The target was a bacterial protein annotated as containing a putative restriction endonuclease domain.

Target sequence: MSTGTVVPLSEYLATSYRPDCEYLDGRILERNVGEWDHSRLQMLMSRYLSNREKQWGILVVVEQRVQVKATRFRVPDISVLTGPPPAGPIIVDPPFLCIDILSPSDRMKEMQDRIDDYLDFGVQYVWLLHPRTRRAFVYTRDAVQEVKDGILGTADPAICVPLSELE

Starting minibinder sequence: GMSPDDREFFEEEVAWAVDLYRHIKETEAELAALGPDNDSPYARMLRRHYARHRAHFEFNAEGNGVTEAEIAALQ

A model of the two together, with the target as the first chain:
Amino acid sequence: MSTGTVVPLSEYLATSYRPDCEYLDGRILERNVGEWDHSRLQMLMSRYLSNREKQWGILVVVEQRVQVKATRFRVPDISVLTGPPPAGPIIVDPPFLCIDILSPSDRMKEMQDRIDDYLDFGVQYVWLLHPRTRRAFVYTRDAVQEVKDGILGTADPAICVPLSELE
Amino acid sequence: GMSPDDREFFEEEVAWAVDLYRHIKETEAELAALGPDNDSPYARMLRRHYARHRAHFEFNAEGNGVTEAEIAALQ
Repeated sequence: MSTGTVVPLSEYLATSYRPDCEYLDGRILERNVGEWDHSRLQMLMSRYLSNREKQWGILVVVEQRVQVKATRFRVPDISVLTGPPPAGPIIVDPPFLCIDILSPSDRMKEMQDRIDDYLDFGVQYVWLLHPRTRRAFVYTRDAVQEVKDGILGTADPAICVPLSELE
Repeated sequence: GMSPDDREFFEEEVAWAVDLYRHIKETEAELAALGPDNDSPYARMLRRHYARHRAHFEFNAEGNGVTEAEIAALQ
């Protein structure tokens, strides 16, 4: 959690951050430096999903800003859309699925707050993955389940990602 | 007994459990302050968040073979 400095929304929107930062009601949240296990899993998941965009009627993007509330901007590791591409440079309608991959520096309070933001915004599924243990959790508005059968999935569309395909 | 990699993973998982536990306890305190009969949209939202955070904590603790009491002792 960043403390001290409040950044006006207009300043946030006018600033080019590299990499893109999250904005949480005046607070800039810098993103973690990439670690091999995180980066590798992100690439493998994105590849598996993007290869099946036509099959499932989805669009897959990585590290794309999502405005979850008027003054809150998140950057999911991977976002999966079932509707048309956004009209502007920032996603303003809830993605169907957001995927975040843990890194060693993550604070779990911040990770849970991020998941809460997605679900409160209307995202139907959130997947949370641990890159080395490959433990995975599926969140919906009403439930959390740990994946025990090695398959991450959704309904309507029926996305199916065997964890064994991400090795 | 663990390999260096397995030890690193276990230590990371425990650190995350302690952090999440602290967050859960803060949420419990806020819910207690609001009271069990508070049915505002904010209170309902906070209860949904709490239920999900609690569930994740329990899965994580079970998967690592640690109890809530053991995690609480690391505070």

All structures and binding outcomes described here were computed predictions, not measurements.

Round 1 looked at N to Q at position 64, in the binder's second helix, and predicted binding was essentially unchanged. N64 had only grazed target R135, and the longer amide of Q64 found no lasting partner. Binder D19 also stopped resting against target M108, at no evident cost. The starting design remained the baseline.

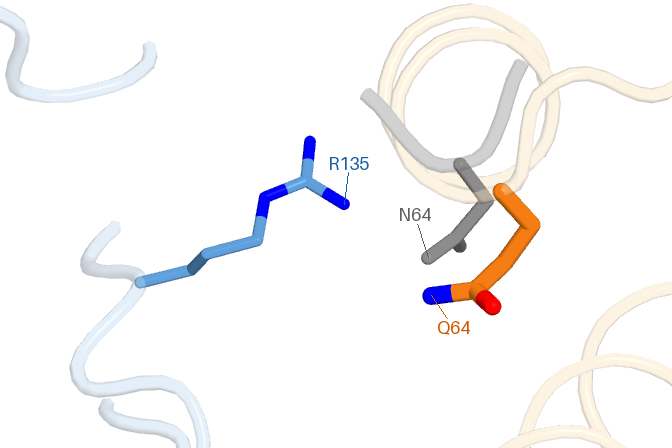
N to Q at position 64 near target R135, with the old side chain in gray, the new one in orange and the target residue in blue. Throughout, dashed lines are the polar contacts of just the one model drawn; the discussion ignores those that don't recur across predictions.

In round 2, under W to Q at position 16 and R to Y at position 52, predicted binding was impaired. W16, in the first helix, had lain against target L102, M108 and H130 and hydrogen-bonded to the backbone of D106. R52, in the second, had formed a salt bridge with target D116. Neither replacement could be placed reliably, and the loss of the large ring, the positive charge or both may have been responsible. Both swaps were dropped.

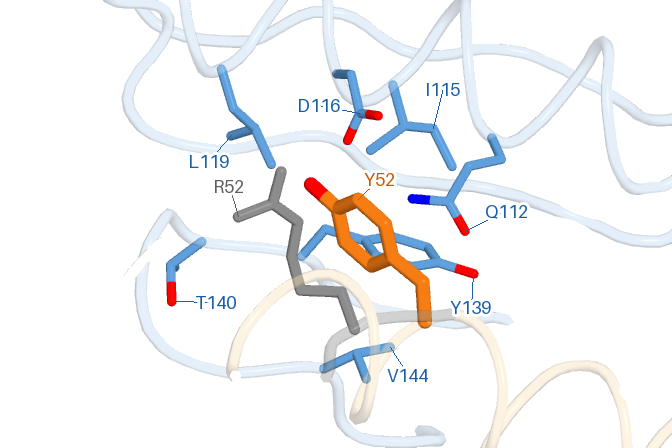
R to Y at position 52, with target residues including D116, L119, Y139 and V144.

Round 3 put E to Q at position 13 and W to I at position 16 on the binder, and modelled binding stayed level with the baseline. E13 had hydrogen-bonded to target H130 and paired with the charge of target R135. The variant's pose was uncertain, but the result suggested that neither this acid nor the tryptophan ring was indispensable. The baseline was retained.

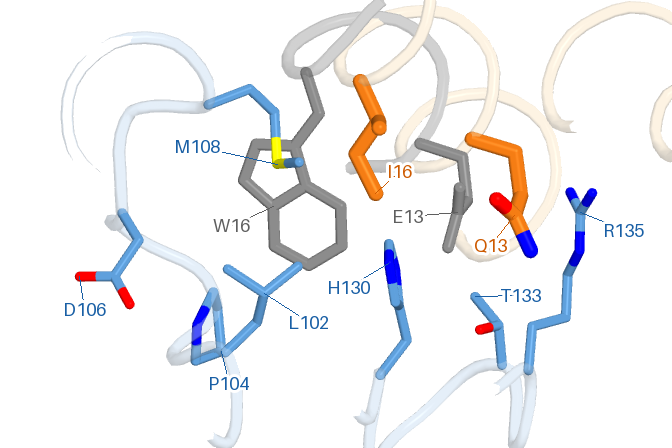
W to I at position 16 and E to Q at position 13, with target residues including L102, M108, H130 and R135.

In round 4, the predicted effect of R to P at position 52 was negative. Besides its salt bridge, R52 had leaned on target L119, Y139 and V144 and hydrogen-bonded to the backbone of R141. Proline lacks that reach and charge and tends to disrupt helices, either of which might explain the decline, although no dependable pose emerged. The swap was discarded.

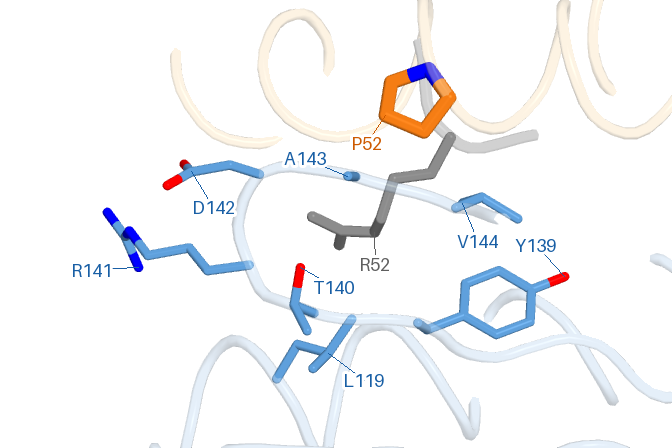
R to P at position 52, overlaid on the baseline pose near target L119, Y139, R141 and V144.

Grafting D to F at position 19 and L to V at position 20 onto the baseline in round 5 loosened its predicted grip. D19 had hydrogen-bonded to the backbone of target M108 and K109, while L20 had nestled against M108. A phenylalanine side chain cannot make those bonds, and valine is shorter than leucine. The geometry was unresolved and the swaps could not be judged separately. Neither was kept.

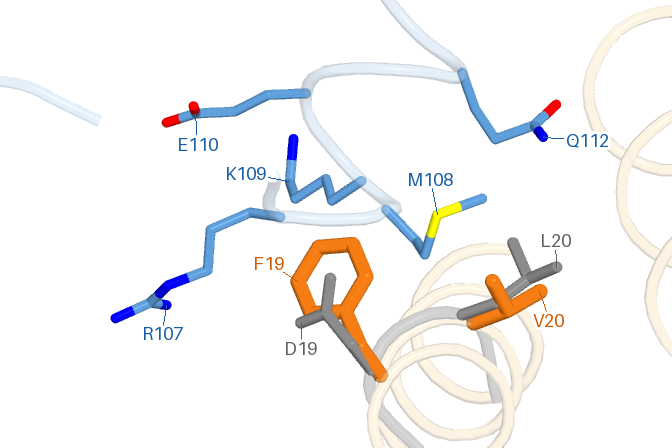
D to F at position 19 and L to V at position 20, overlaid on the baseline pose near target R107, M108 and K109.

Round 6 examined H to R at position 49, which made little difference to predicted binding. From the second helix, H49 had hydrogen-bonded to target D116 and D120. Arginine is also a hydrogen bond donor and could plausibly suit these acids, but its placement was too uncertain to confirm this. The baseline stood.

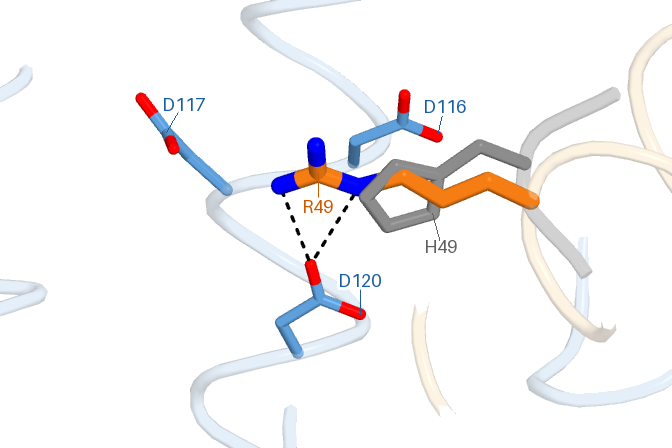
H to R at position 49, with target D116, D117 and D120.

Under R to H at position 52, in round 7, computed binding was weaker, and the swap was rejected. No trustworthy pose was obtained. Histidine is shorter than arginine and mostly uncharged, so it would probably not maintain the salt bridge to target D116. Together with the tyrosine and proline variants, this pointed to a preference for a long, positive side chain here.

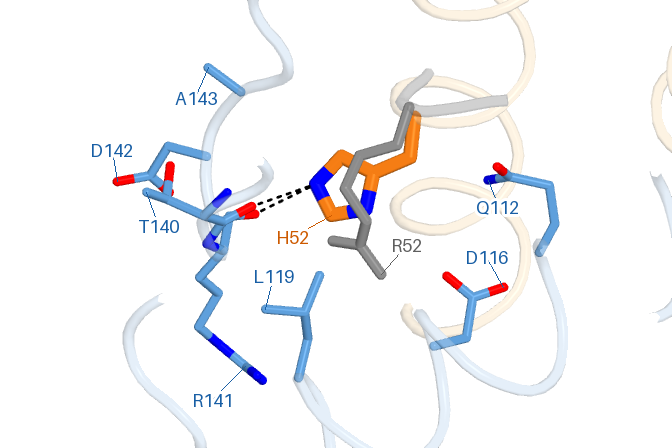
R to H at position 52, with target residues including D116, L119 and R141.

Round 8 placed H to T at position 53 and G to Y at position 63 on the second helix, and predicted binding was flat. H53 had sat against target Q112 and D116, hydrogen-bonding to the latter, whereas G63 had merely brushed target R135. Without a reliable pose, the contacts could not show whether both swaps were harmless or offset each other. Neither was carried forward.

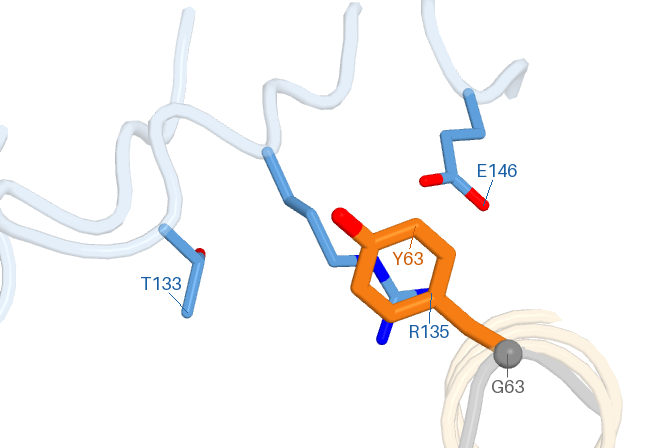
G to Y at position 63, overlaid on the baseline pose near target T133, R135 and E146.

The effect of E to Y at position 26, in round 9, was predicted to be neutral. E26, in the first helix, had made only glancing contact with target K109, and Y26 engaged nothing consistently, as might be expected at the rim of an interface. Binder D19 again lost its packing against target M108. The starting design remained the baseline.

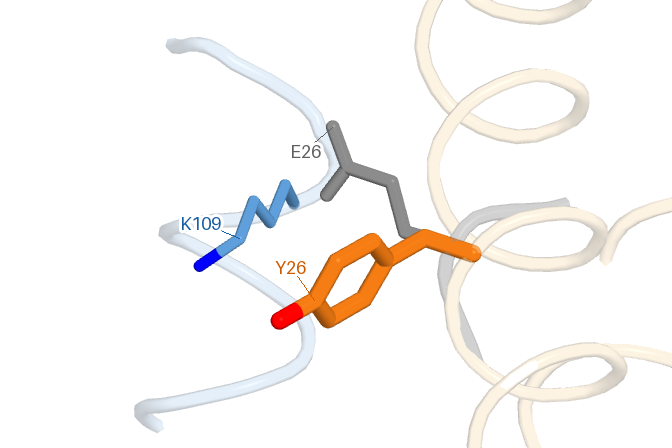
E to Y at position 26, with target K109.

Introducing L to K at position 20 in round 10 weakened the binder's modelled hold on the target. The lysine could not be located with confidence, but it replaced a nonpolar partner of target M108 with a charged one, near the positive target residues R107 and K109. A preference for a sizeable hydrophobic side chain would fit both this result and the valine-containing variant. Leucine was retained.

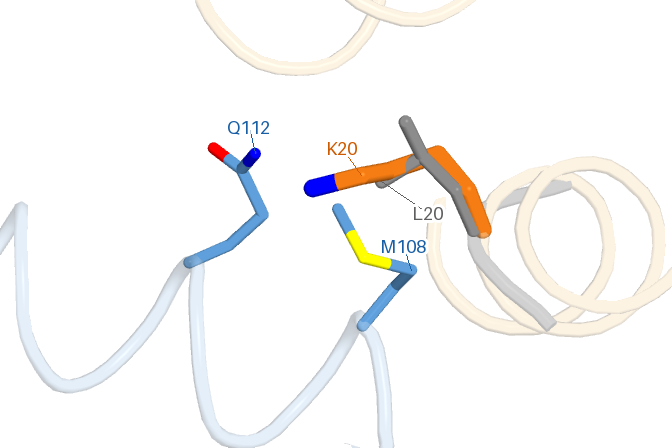
L to K at position 20, overlaid on the baseline pose near target M108 and Q112.

Round 11 looked at A to R at position 51, which was predicted to enhance binding greatly. A51, in the second helix, had made no persistent contact with the target. R51 reached D142 in a target loop and formed a salt bridge, the likely source of the gain, although binder D19 no longer lay against target M108. This variant became the baseline.

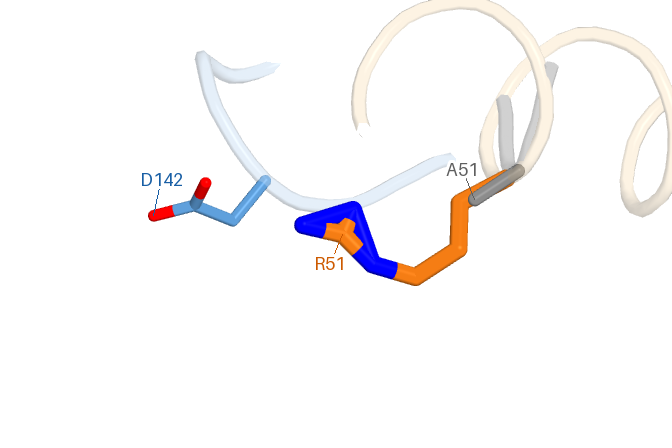
A to R at position 51, with target D142.

Under H to Y at position 56, in round 12, predicted binding was much improved. H56 had rested on target F137 and Y139 and hydrogen-bonded to Y139. Y56 kept both aromatic neighbours, extended to target M108 and L128, and hydrogen-bonded to target H130 instead. The larger ring appeared to fill this mostly hydrophobic site better while finding a partner for its hydroxyl. Binder E12, E13 and L20 also gained contact with target P104, T133 and Q112, respectively. Y56 joined R51 in the baseline.

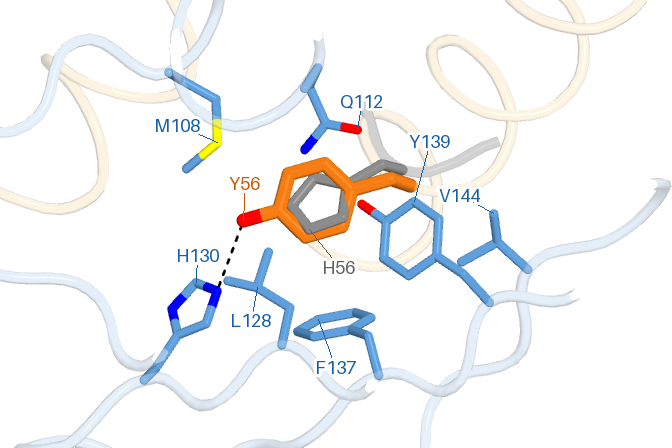
H to Y at position 56, with target residues including M108, L128, H130, F137 and Y139.

Round 13 put A to L at position 17 on the first helix, and computed binding fell sharply against the baseline. Neither residue touched the target steadily. Elsewhere, binder E12 lost target P104, and binder E13 lost its contact with target T133 and its hydrogen bond to H130. Binder M45, Y56 and F59 gained packing against target D120, H130 and V144, respectively. The added bulk may have shifted the first helix unfavorably, and the baseline was left unchanged.

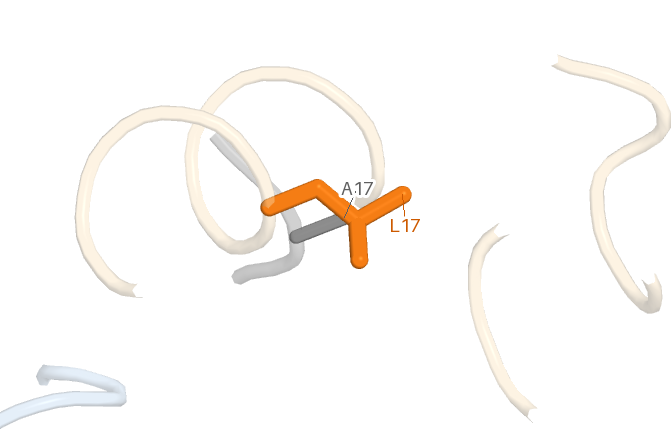
A to L at position 17, with no target residue near enough to be drawn.

In round 14, the joint effect of W to E at position 16 and A to L at position 17 on predicted binding was positive. E16 gave up the tryptophan's contacts with target L102, D106 and H130. It lay along target R107 and M108, forming a salt bridge with the former and a hydrogen bond to the backbone of the latter, and binder L17 now reached M108 too. Target R132 exchanged its salt bridge with binder E12 for one with binder D6, while binder E13 lost its hydrogen bond to target H130.

Because L17 alone had fared badly, the swap at position 16 accounted for the reversal, perhaps by making room for the leucine while adding a complementary charge. E16 was not tested without L17, and both entered the baseline.

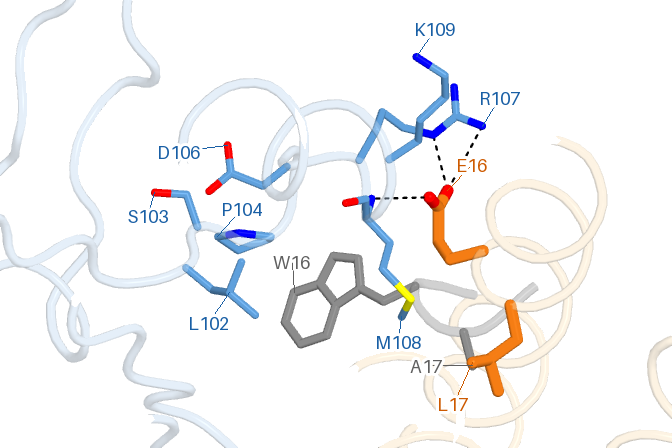
W to E at position 16 and A to L at position 17, with target residues including L102, D106, R107 and M108.

Grafting E to L at position 16 onto the baseline in round 15 greatly loosened its predicted grip. L16 still touched target M108, but lost the hydrogen bond to its backbone and the salt bridge to target R107. Binder L17 also came away from M108, and new packing of binder R52 and Y56 against target Y139 did not compensate. With L17 present, being smaller than tryptophan was apparently insufficient, and the carboxylate itself seemed to matter. E16 was retained.

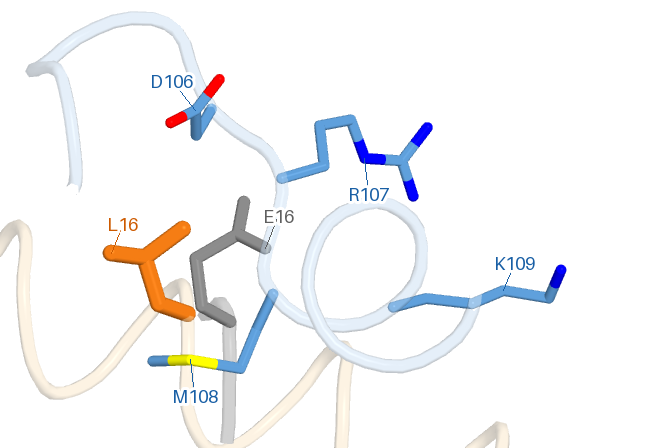
E to L at position 16, with target D106, R107, M108 and K109.

Round 16 examined H to Y at position 49, which was predicted to reduce binding severely. In this baseline, H49 had contacted target D116 and D120 and hydrogen-bonded to D120. The variant had no dependable pose, so the cause remained uncertain. Since arginine had been tolerated in the starting design, a poor match between the rigid phenol ring and this acidic patch seemed likelier than size alone. The swap was dropped.

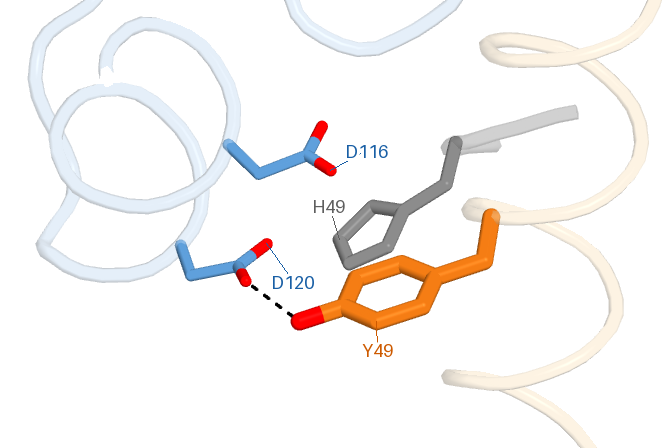
H to Y at position 49, with target D116 and D120.

The best design was that of round 14, which carried E16, L17, R51 and Y56 and was predicted to bind far better than the start, with a confidently modelled interface.

Final sequence: GMSPDDREFFEEEVAELVDLYRHIKETEAELAALGPDNDSPYARMLRRHYRRHRAYFEFNAEGNGVTEAEIAALQ

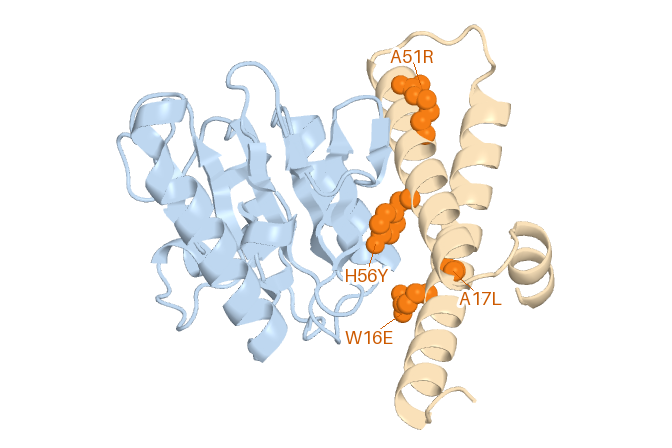
The whole final complex, with the target in pale blue, the binder in pale orange and the side chains that differ from the start as orange spheres.

Overall, the predictions favored a binder that covered the hydrophobic surface around target M108, L128 and F137 and matched the surrounding charges. On the binder's second helix, that meant tyrosine at position 56 to fill the site and hydrogen-bond to target H130, and arginines at positions 51 and 52 to pair with target D142 and D116. Histidines at positions 49 and 53 supplied hydrogen bonds to the target's acidic helix, and binder F59, never varied, covered target F137 and V144. On the first helix, the predictions favored an acid at position 16 facing target R107, with leucines at positions 17 and 20 against target M108.

They disfavored replacing binder R52, or placing lysine at position 20 or tyrosine at position 49. Leucine at position 17 was favored only alongside glutamate at position 16, and fared badly beside tryptophan or leucine. The swaps tried at peripheral positions 26 and 64 offered no predicted benefit.